Biochemist: The target is a bacterial DUF5615 domain-containing protein: MLQLLLDEHISPDVAKGLRRRDEPLTVYAMTEWQDGNFLGRDDAACLTEAAARKLTLVTYDRRTIPPLLKTWAESGLSHTGVIFIDDKTIAPSDIGGLVVALARLAKDARHWNWTDRICFLTR

The starting nanobody is: QVQLQESGGGLVQAGGSLRLSCAASRSLSNFLQWNWYRQPPGMQRELVATITSSGSTDYADSVKGRFTISRDRARNTVYLQMNSLKPEDTGVYYCNALGYGDGSDYLYNYWGQGTQVTVSS

This is the structural model for those sequences.
Amino acid sequence: MLQLLLDEHISPDVAKGLRRRDEPLTVYAMTEWQDGNFLGRDDAACLTEAAARKLTLVTYDRRTIPPLLKTWAESGLSHTGVIFIDDKTIAPSDIGGLVVALARLAKDARHWNWTDRICFLTR
Amino acid sequence: QVQLQESGGGLVQAGGSLRLSCAASRSLSNFLQWNWYRQPPGMQRELVATITSSGSTDYADSVKGRFTISRDRARNTVYLQMNSLKPEDTGVYYCNALGYGDGSDYLYNYWGQGTQVTVSS
């Protein structure tokens, strides 16, 4: 079952929008996580927390997250999925665009096995 | 660096079948995951099917049981077999591949140019 963790660069209004749809998606925003106390943690900590809670990480970070995924695979570690967003496809300020795109992905992929699965979000 | 080329689209009557192909310019062993997307007329692109390097597959509910994604490593090609086609399956179908470059930790997101599928009632 697809459940999302939005990284700190994604507005919590995206999470709010996803929860208010007719088929709501379980979603957490890192900016609201543990009253904001999780912010400032490095990418490995974020990936570890997502995996521990069986959450699929949603992130714009194509620089540091992908090398961590490679290292995890080489070490026999599994993650619970990562959805990458290119800011040229959907800007972080485009709250409505993010809500629509994530909801559309969930419509067709909600019940997929997201273990070690990766995806680039499309508009 | 890597090029993906779709083929096999066309016009087909409802209930018919098509097989889409996506030829990669490099060995498929360099890729983690292949996806097929489609874009219906006037709509946004949607994920249809996926296959991982280990061979694990998943499908959108709208196509499950009718579509099959597969790969042929010898031909560097990924396929989408589409059976029992419906007018709702009409759209441009895109091949998408995710992989690391040689000696790189950067995850590349490659797209083909798309192939048109039209299903008439």

Where do they meet?

Structural biologist: The nanobody covers the target's strand from R117 to F120, helical residues P66, P67 and K70, and loop residues R62 and W112. Numbering is sequential along each chain, with no antibody scheme. All structures and all verdicts on binding here are computed, not measured.

Biochemist: Is Q33K+D105F likely to hurt the interaction?

Structural biologist: Yes, badly, in the prediction. Binder Q33 in CDR1 hydrogen-bonds to the target's I118 backbone, and binder D105 in CDR3 forms a salt bridge with target K70. The variant cannot be placed reliably, and neither swap can be blamed alone. The start remains the running best.

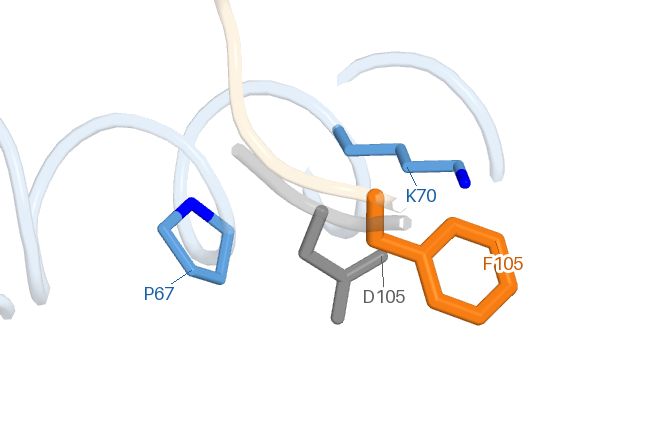
D105F laid onto the earlier pose near target P67 and K70, with the old side chain gray, the new one orange and target residues blue. Only one of the repeated predictions is pictured each time, with dashes for its possible hydrogen bonds; some don't hold up in repeat predictions, and the text doesn't count them.

Biochemist: If Y100W+Y108F, both in CDR3, were the only difference, would binding stay the same?

Structural biologist: No, it is predicted to increase, giving a new running best. Binder W100 gives up tyrosine's hydrogen bond to the target's P66 backbone but lies against P66, P67 and K70. Binder F108 grazes target R62 and F120, where tyrosine had no lasting contact. Broader ring contact may help, though the credit cannot be divided.

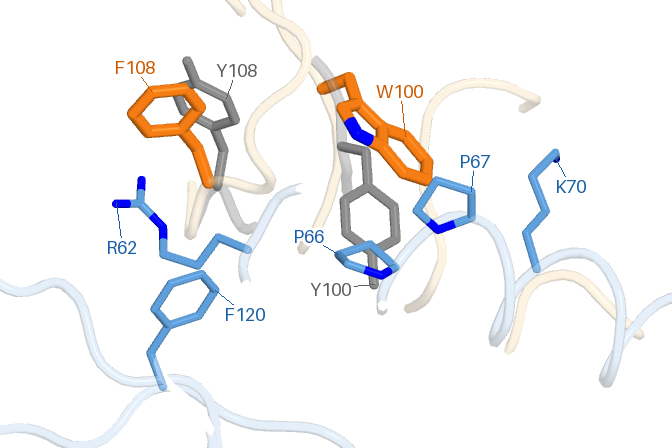
Y100W+Y108F near target R62, P66, P67, K70 and F120.

Biochemist: Does the S29I+S54F variant hold the target more tightly?

Structural biologist: Seemingly not; its modelled grip loosens sharply. In CDR1, position 29 loses its backbone hydrogen bond to target K70. In CDR2, F54 reaches target A73 and D116, but binder L32 loses target P66, L69 and K70. The added bulk may unseat CDR1, through either swap.

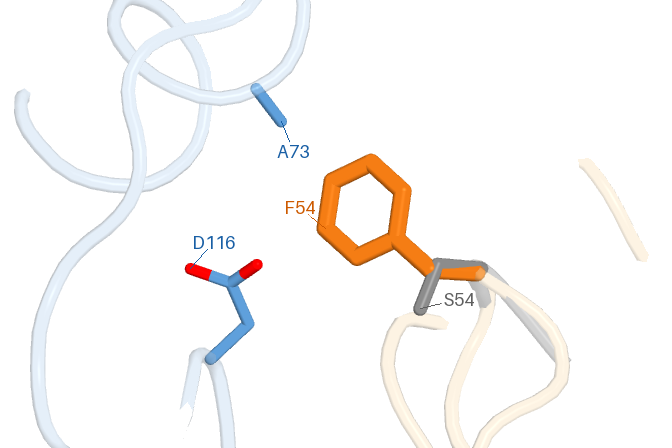
S54F beside target A73 and D116.

Biochemist: Does Y106W+F108K give the target a stronger partner?

Structural biologist: No, a much weaker one is predicted. Binder Y106 rests against target R62 and R63, while tryptophan keeps only R62. Binder K108 makes no lasting contact, and binder N109 leaves target F120. A positive charge near those arginines could be unwelcome, but this trial doesn't isolate it.

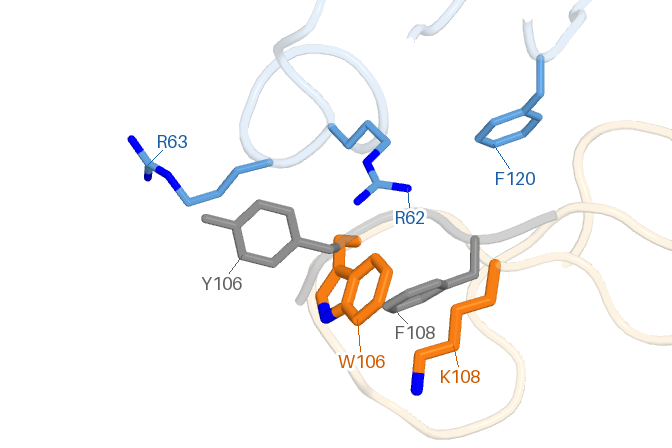
Y106W+F108K near target R62, R63 and F120.

Biochemist: I need something at least as good as the running best. Does W100F clear that bar?

Structural biologist: Yes, it is predicted to surpass it, and is carried forward. Phenylalanine covers the same target residues, P66, P67 and K70, so the smaller ring may simply fit better. Binder S29 loses its bond to target K70 here too, so that bond looks dispensable.

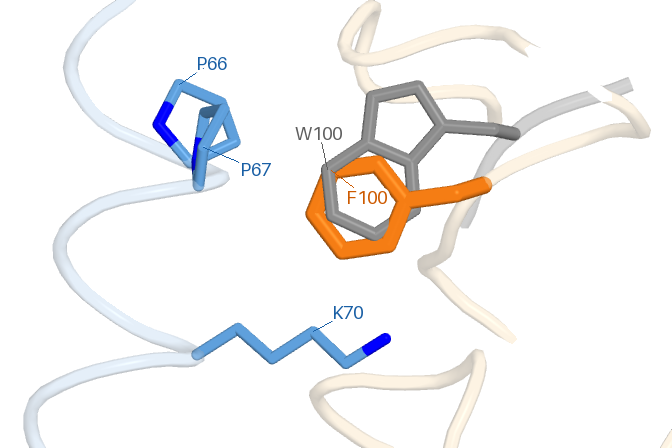
W100F against target P66, P67 and K70.

Biochemist: Is T52S, in CDR2, likely to hurt?

Structural biologist: Yes, it probably does. Threonine leans on target D116, whereas serine only brushes it, and binder T50 loses its hydrogen bond to target R117. The missing methyl group may have filled useful space.

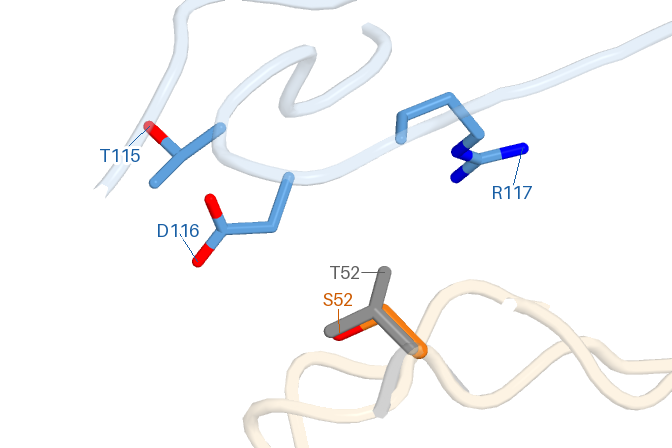
T52S beside target T115, D116 and R117.

Biochemist: With T50Q as the only change, would binding hold steady?

Structural biologist: No, it is expected to decrease. Glutamine keeps threonine's hydrogen bond to target R117 and also reaches W112, while binder S54 loses target D116. Those contacts don't clearly explain the decline; perhaps a long, flexible side chain fits this part of CDR2 poorly.

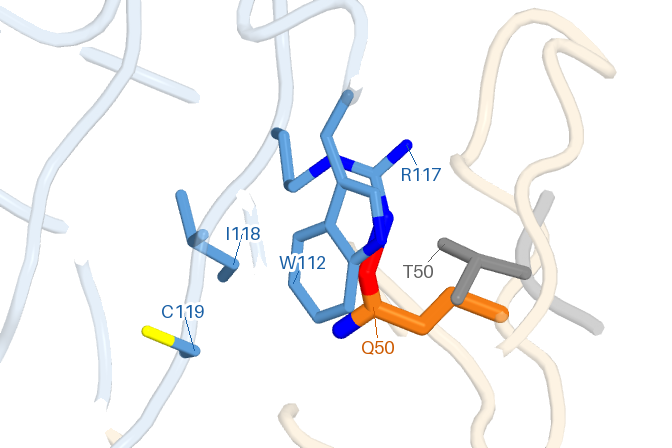
T50Q near target W112, R117 and I118.

Biochemist: Does T52V tighten the hold?

Structural biologist: Seemingly not; the predicted grip stays similar, so T52 stays. Valine keeps the contact with target D116 and adds R117. Since it is shaped like threonine and serine fares worse, the branched shape seems to matter more than the hydroxyl.

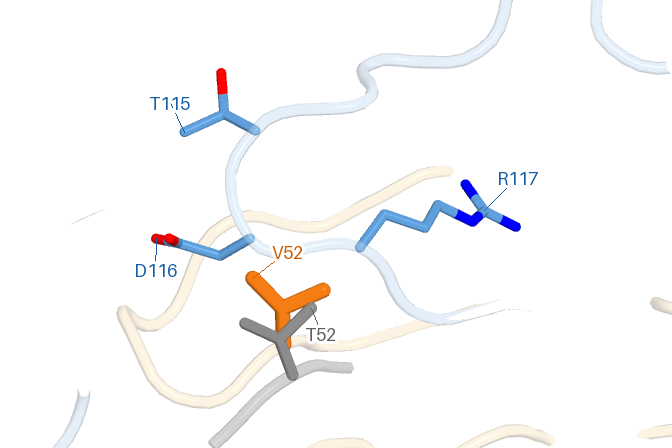
T52V beside target T115, D116 and R117.

Biochemist: Would Y106R make a stronger partner than the running best?

Structural biologist: No, an equivalent one by the calculations, and it isn't kept. Arginine loses tyrosine's contacts with target R62 and R63, as might be expected of like charges. Binder L107 gains target I118, which may compensate, or the ring may contribute little.

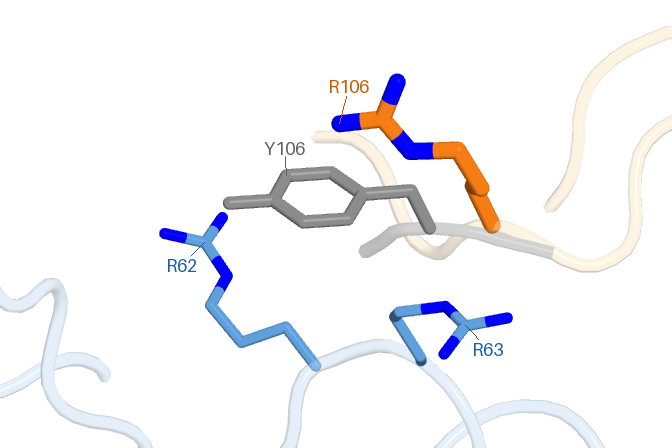
Y106R near target R62 and R63.

Biochemist: Does S53L at least match the running best?

Structural biologist: Yes, it is predicted to surpass it, and takes its place. Serine in CDR2 only skims target A73, while leucine settles against both A73 and K70. An alanine and the hydrocarbon stem of a lysine offer a nonpolar surface, which plausibly suits leucine.

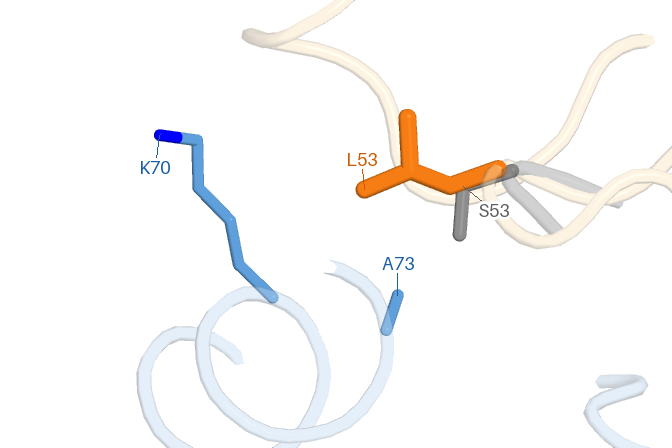
S53L against target K70 and A73.

Biochemist: Should I expect L32R to harm the interaction?

Structural biologist: Yes, the predicted harm is large. Leucine in CDR1 nestles among target P66, L69, K70 and I118, while arginine merely grazes A73. The nanobody shifts, and binder L53 loses its helix contacts. A positive charge probably cannot settle in this largely nonpolar patch beside a lysine.

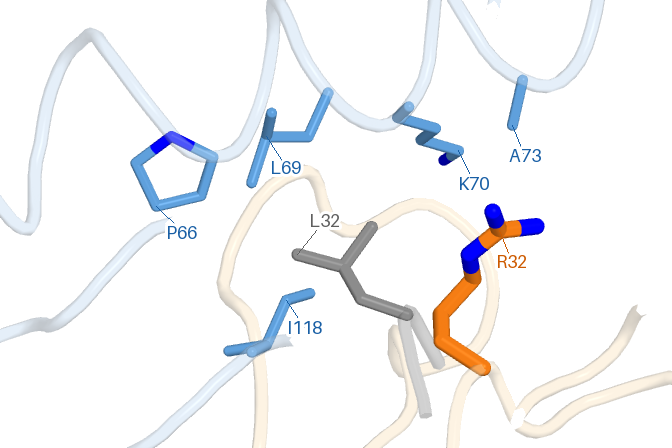
L32R near target P66, L69, K70, A73 and I118.

Biochemist: If only N30T+L107W were changed, would binding be preserved?

Structural biologist: No, computed binding falls steeply. Binder position 30 loses a faint touch on target K70. In CDR3, W107 meets the same target residues as leucine, P66, F84, I118 and F120, but loses the backbone hydrogen bonding to R62. Binder L32 and L53 also lose helix contacts. Tryptophan may overfill the pocket, though N30T could contribute.

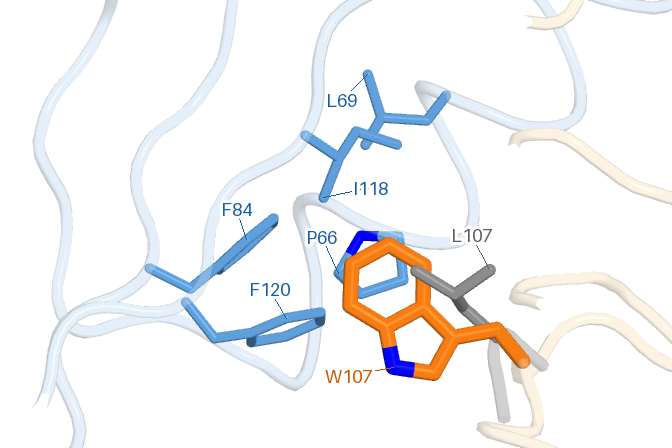
L107W among target P66, L69, F84, I118 and F120.

Biochemist: Does the S56F variant grip more firmly?

Structural biologist: Apparently not; the modelled hold is similar, and serine stays. In CDR2 it hydrogen-bonds to target N113 and the T115 backbone. Phenylalanine instead lies against T115 and D116, so surface contact may offset the lost bonds.

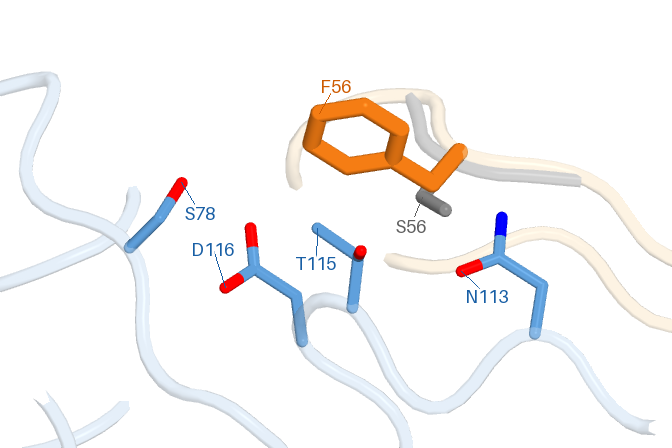
S56F near target N113, T115 and D116.

Biochemist: With L53 now in place, does T52V give a stronger partner?

Structural biologist: No, again an equivalent one is predicted, and it isn't adopted. Valine adds target R117 to the D116 contact, while binder S56 and T57 lose hydrogen bonds to the target's nearby loop. The hydroxyl at 52 still looks optional.

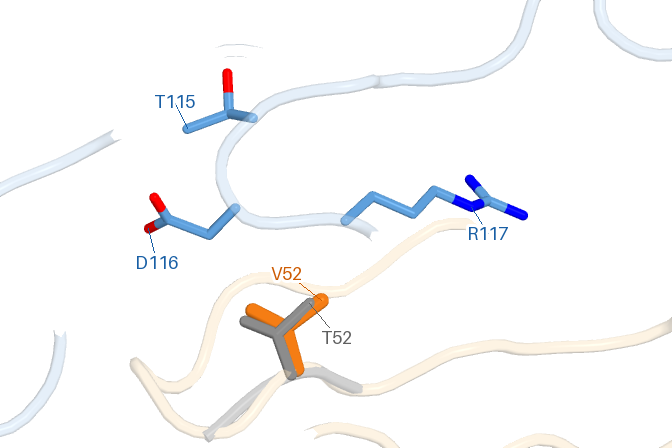
T52V near target T115, D116 and R117.

Biochemist: Is Y106V at least as good as the running best?

Structural biologist: Yes, it matches it in the prediction, without replacing it. Valine touches target R62 and R63 just as tyrosine does. Together with the arginine result, this suggests position 106 needs no aromatic ring.

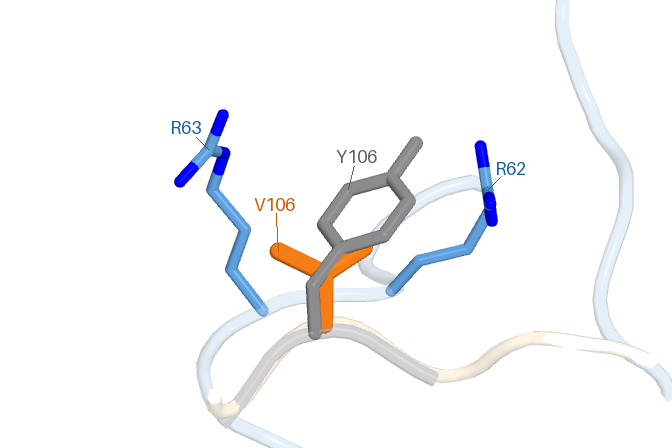
Y106V beside target R62 and R63.

Biochemist: Is Q33Y likely to weaken the interaction?

Structural biologist: Yes, predicted binding drops greatly. Tyrosine touches target I118 and C119 but loses glutamine's hydrogen bond to the I118 backbone. Binder S56 and T57 also lose their bonds to target N113. Glutamine's amide seems suited to the strand's exposed backbone, where a ring may crowd the fit.

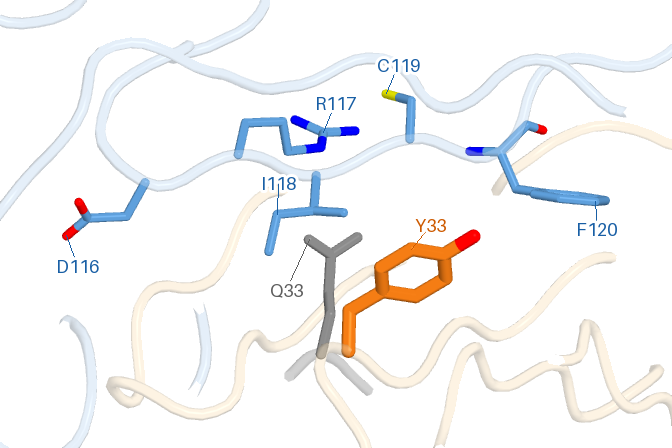
Q33Y along target R117, I118 and C119.

Biochemist: Which design comes out best overall?

Structural biologist: The one carrying S53L+Y100F+Y108F relative to the start. It is predicted to bind far better, with a confidently modelled interface: QVQLQESGGGLVQAGGSLRLSCAASRSLSNFLQWNWYRQPPGMQRELVATITLSGSTDYADSVKGRFTISRDRARNTVYLQMNSLKPEDTGVYYCNALGFGDGSDYLFNYWGQGTQVTVSS

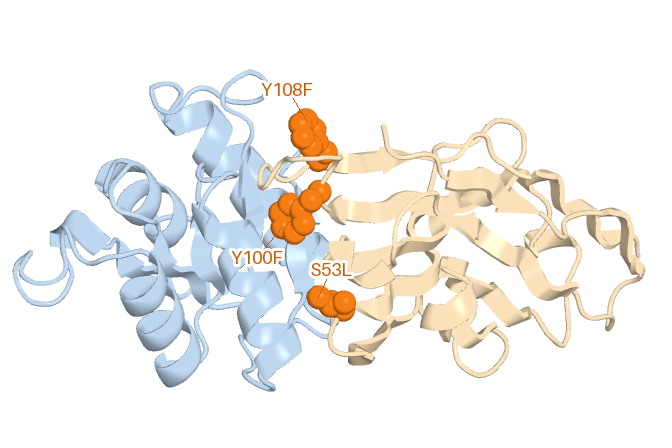
The whole final complex, with the target pale blue, the binder pale orange and side chains that differ from the start as orange spheres.

Biochemist: So what does this target want from a binder?

Structural biologist: The predictions favor moderately sized nonpolar side chains against its helix and strand. That means binder L32 between target P66, L69 and I118, L53 on K70 and A73, and phenylalanine over tryptophan at 100, facing P66 and P67. Binder L107 fills the pocket by target F84 and F120, although it is never swapped alone, and neither is position 108.

They also favor polar anchors: binder Q33 on the target's I118 backbone, and the untested salt bridge from binder D58 to target R117. In CDR2 they prefer threonine to glutamine at 50, and threonine or valine to serine at 52. Binder positions 56 and 106 tolerate some variety. They argue most clearly against arginine at 32 and tyrosine at 33, and warn against the bulky or charged pairs Q33K+D105F, S29I+S54F, Y106W+F108K and N30T+L107W.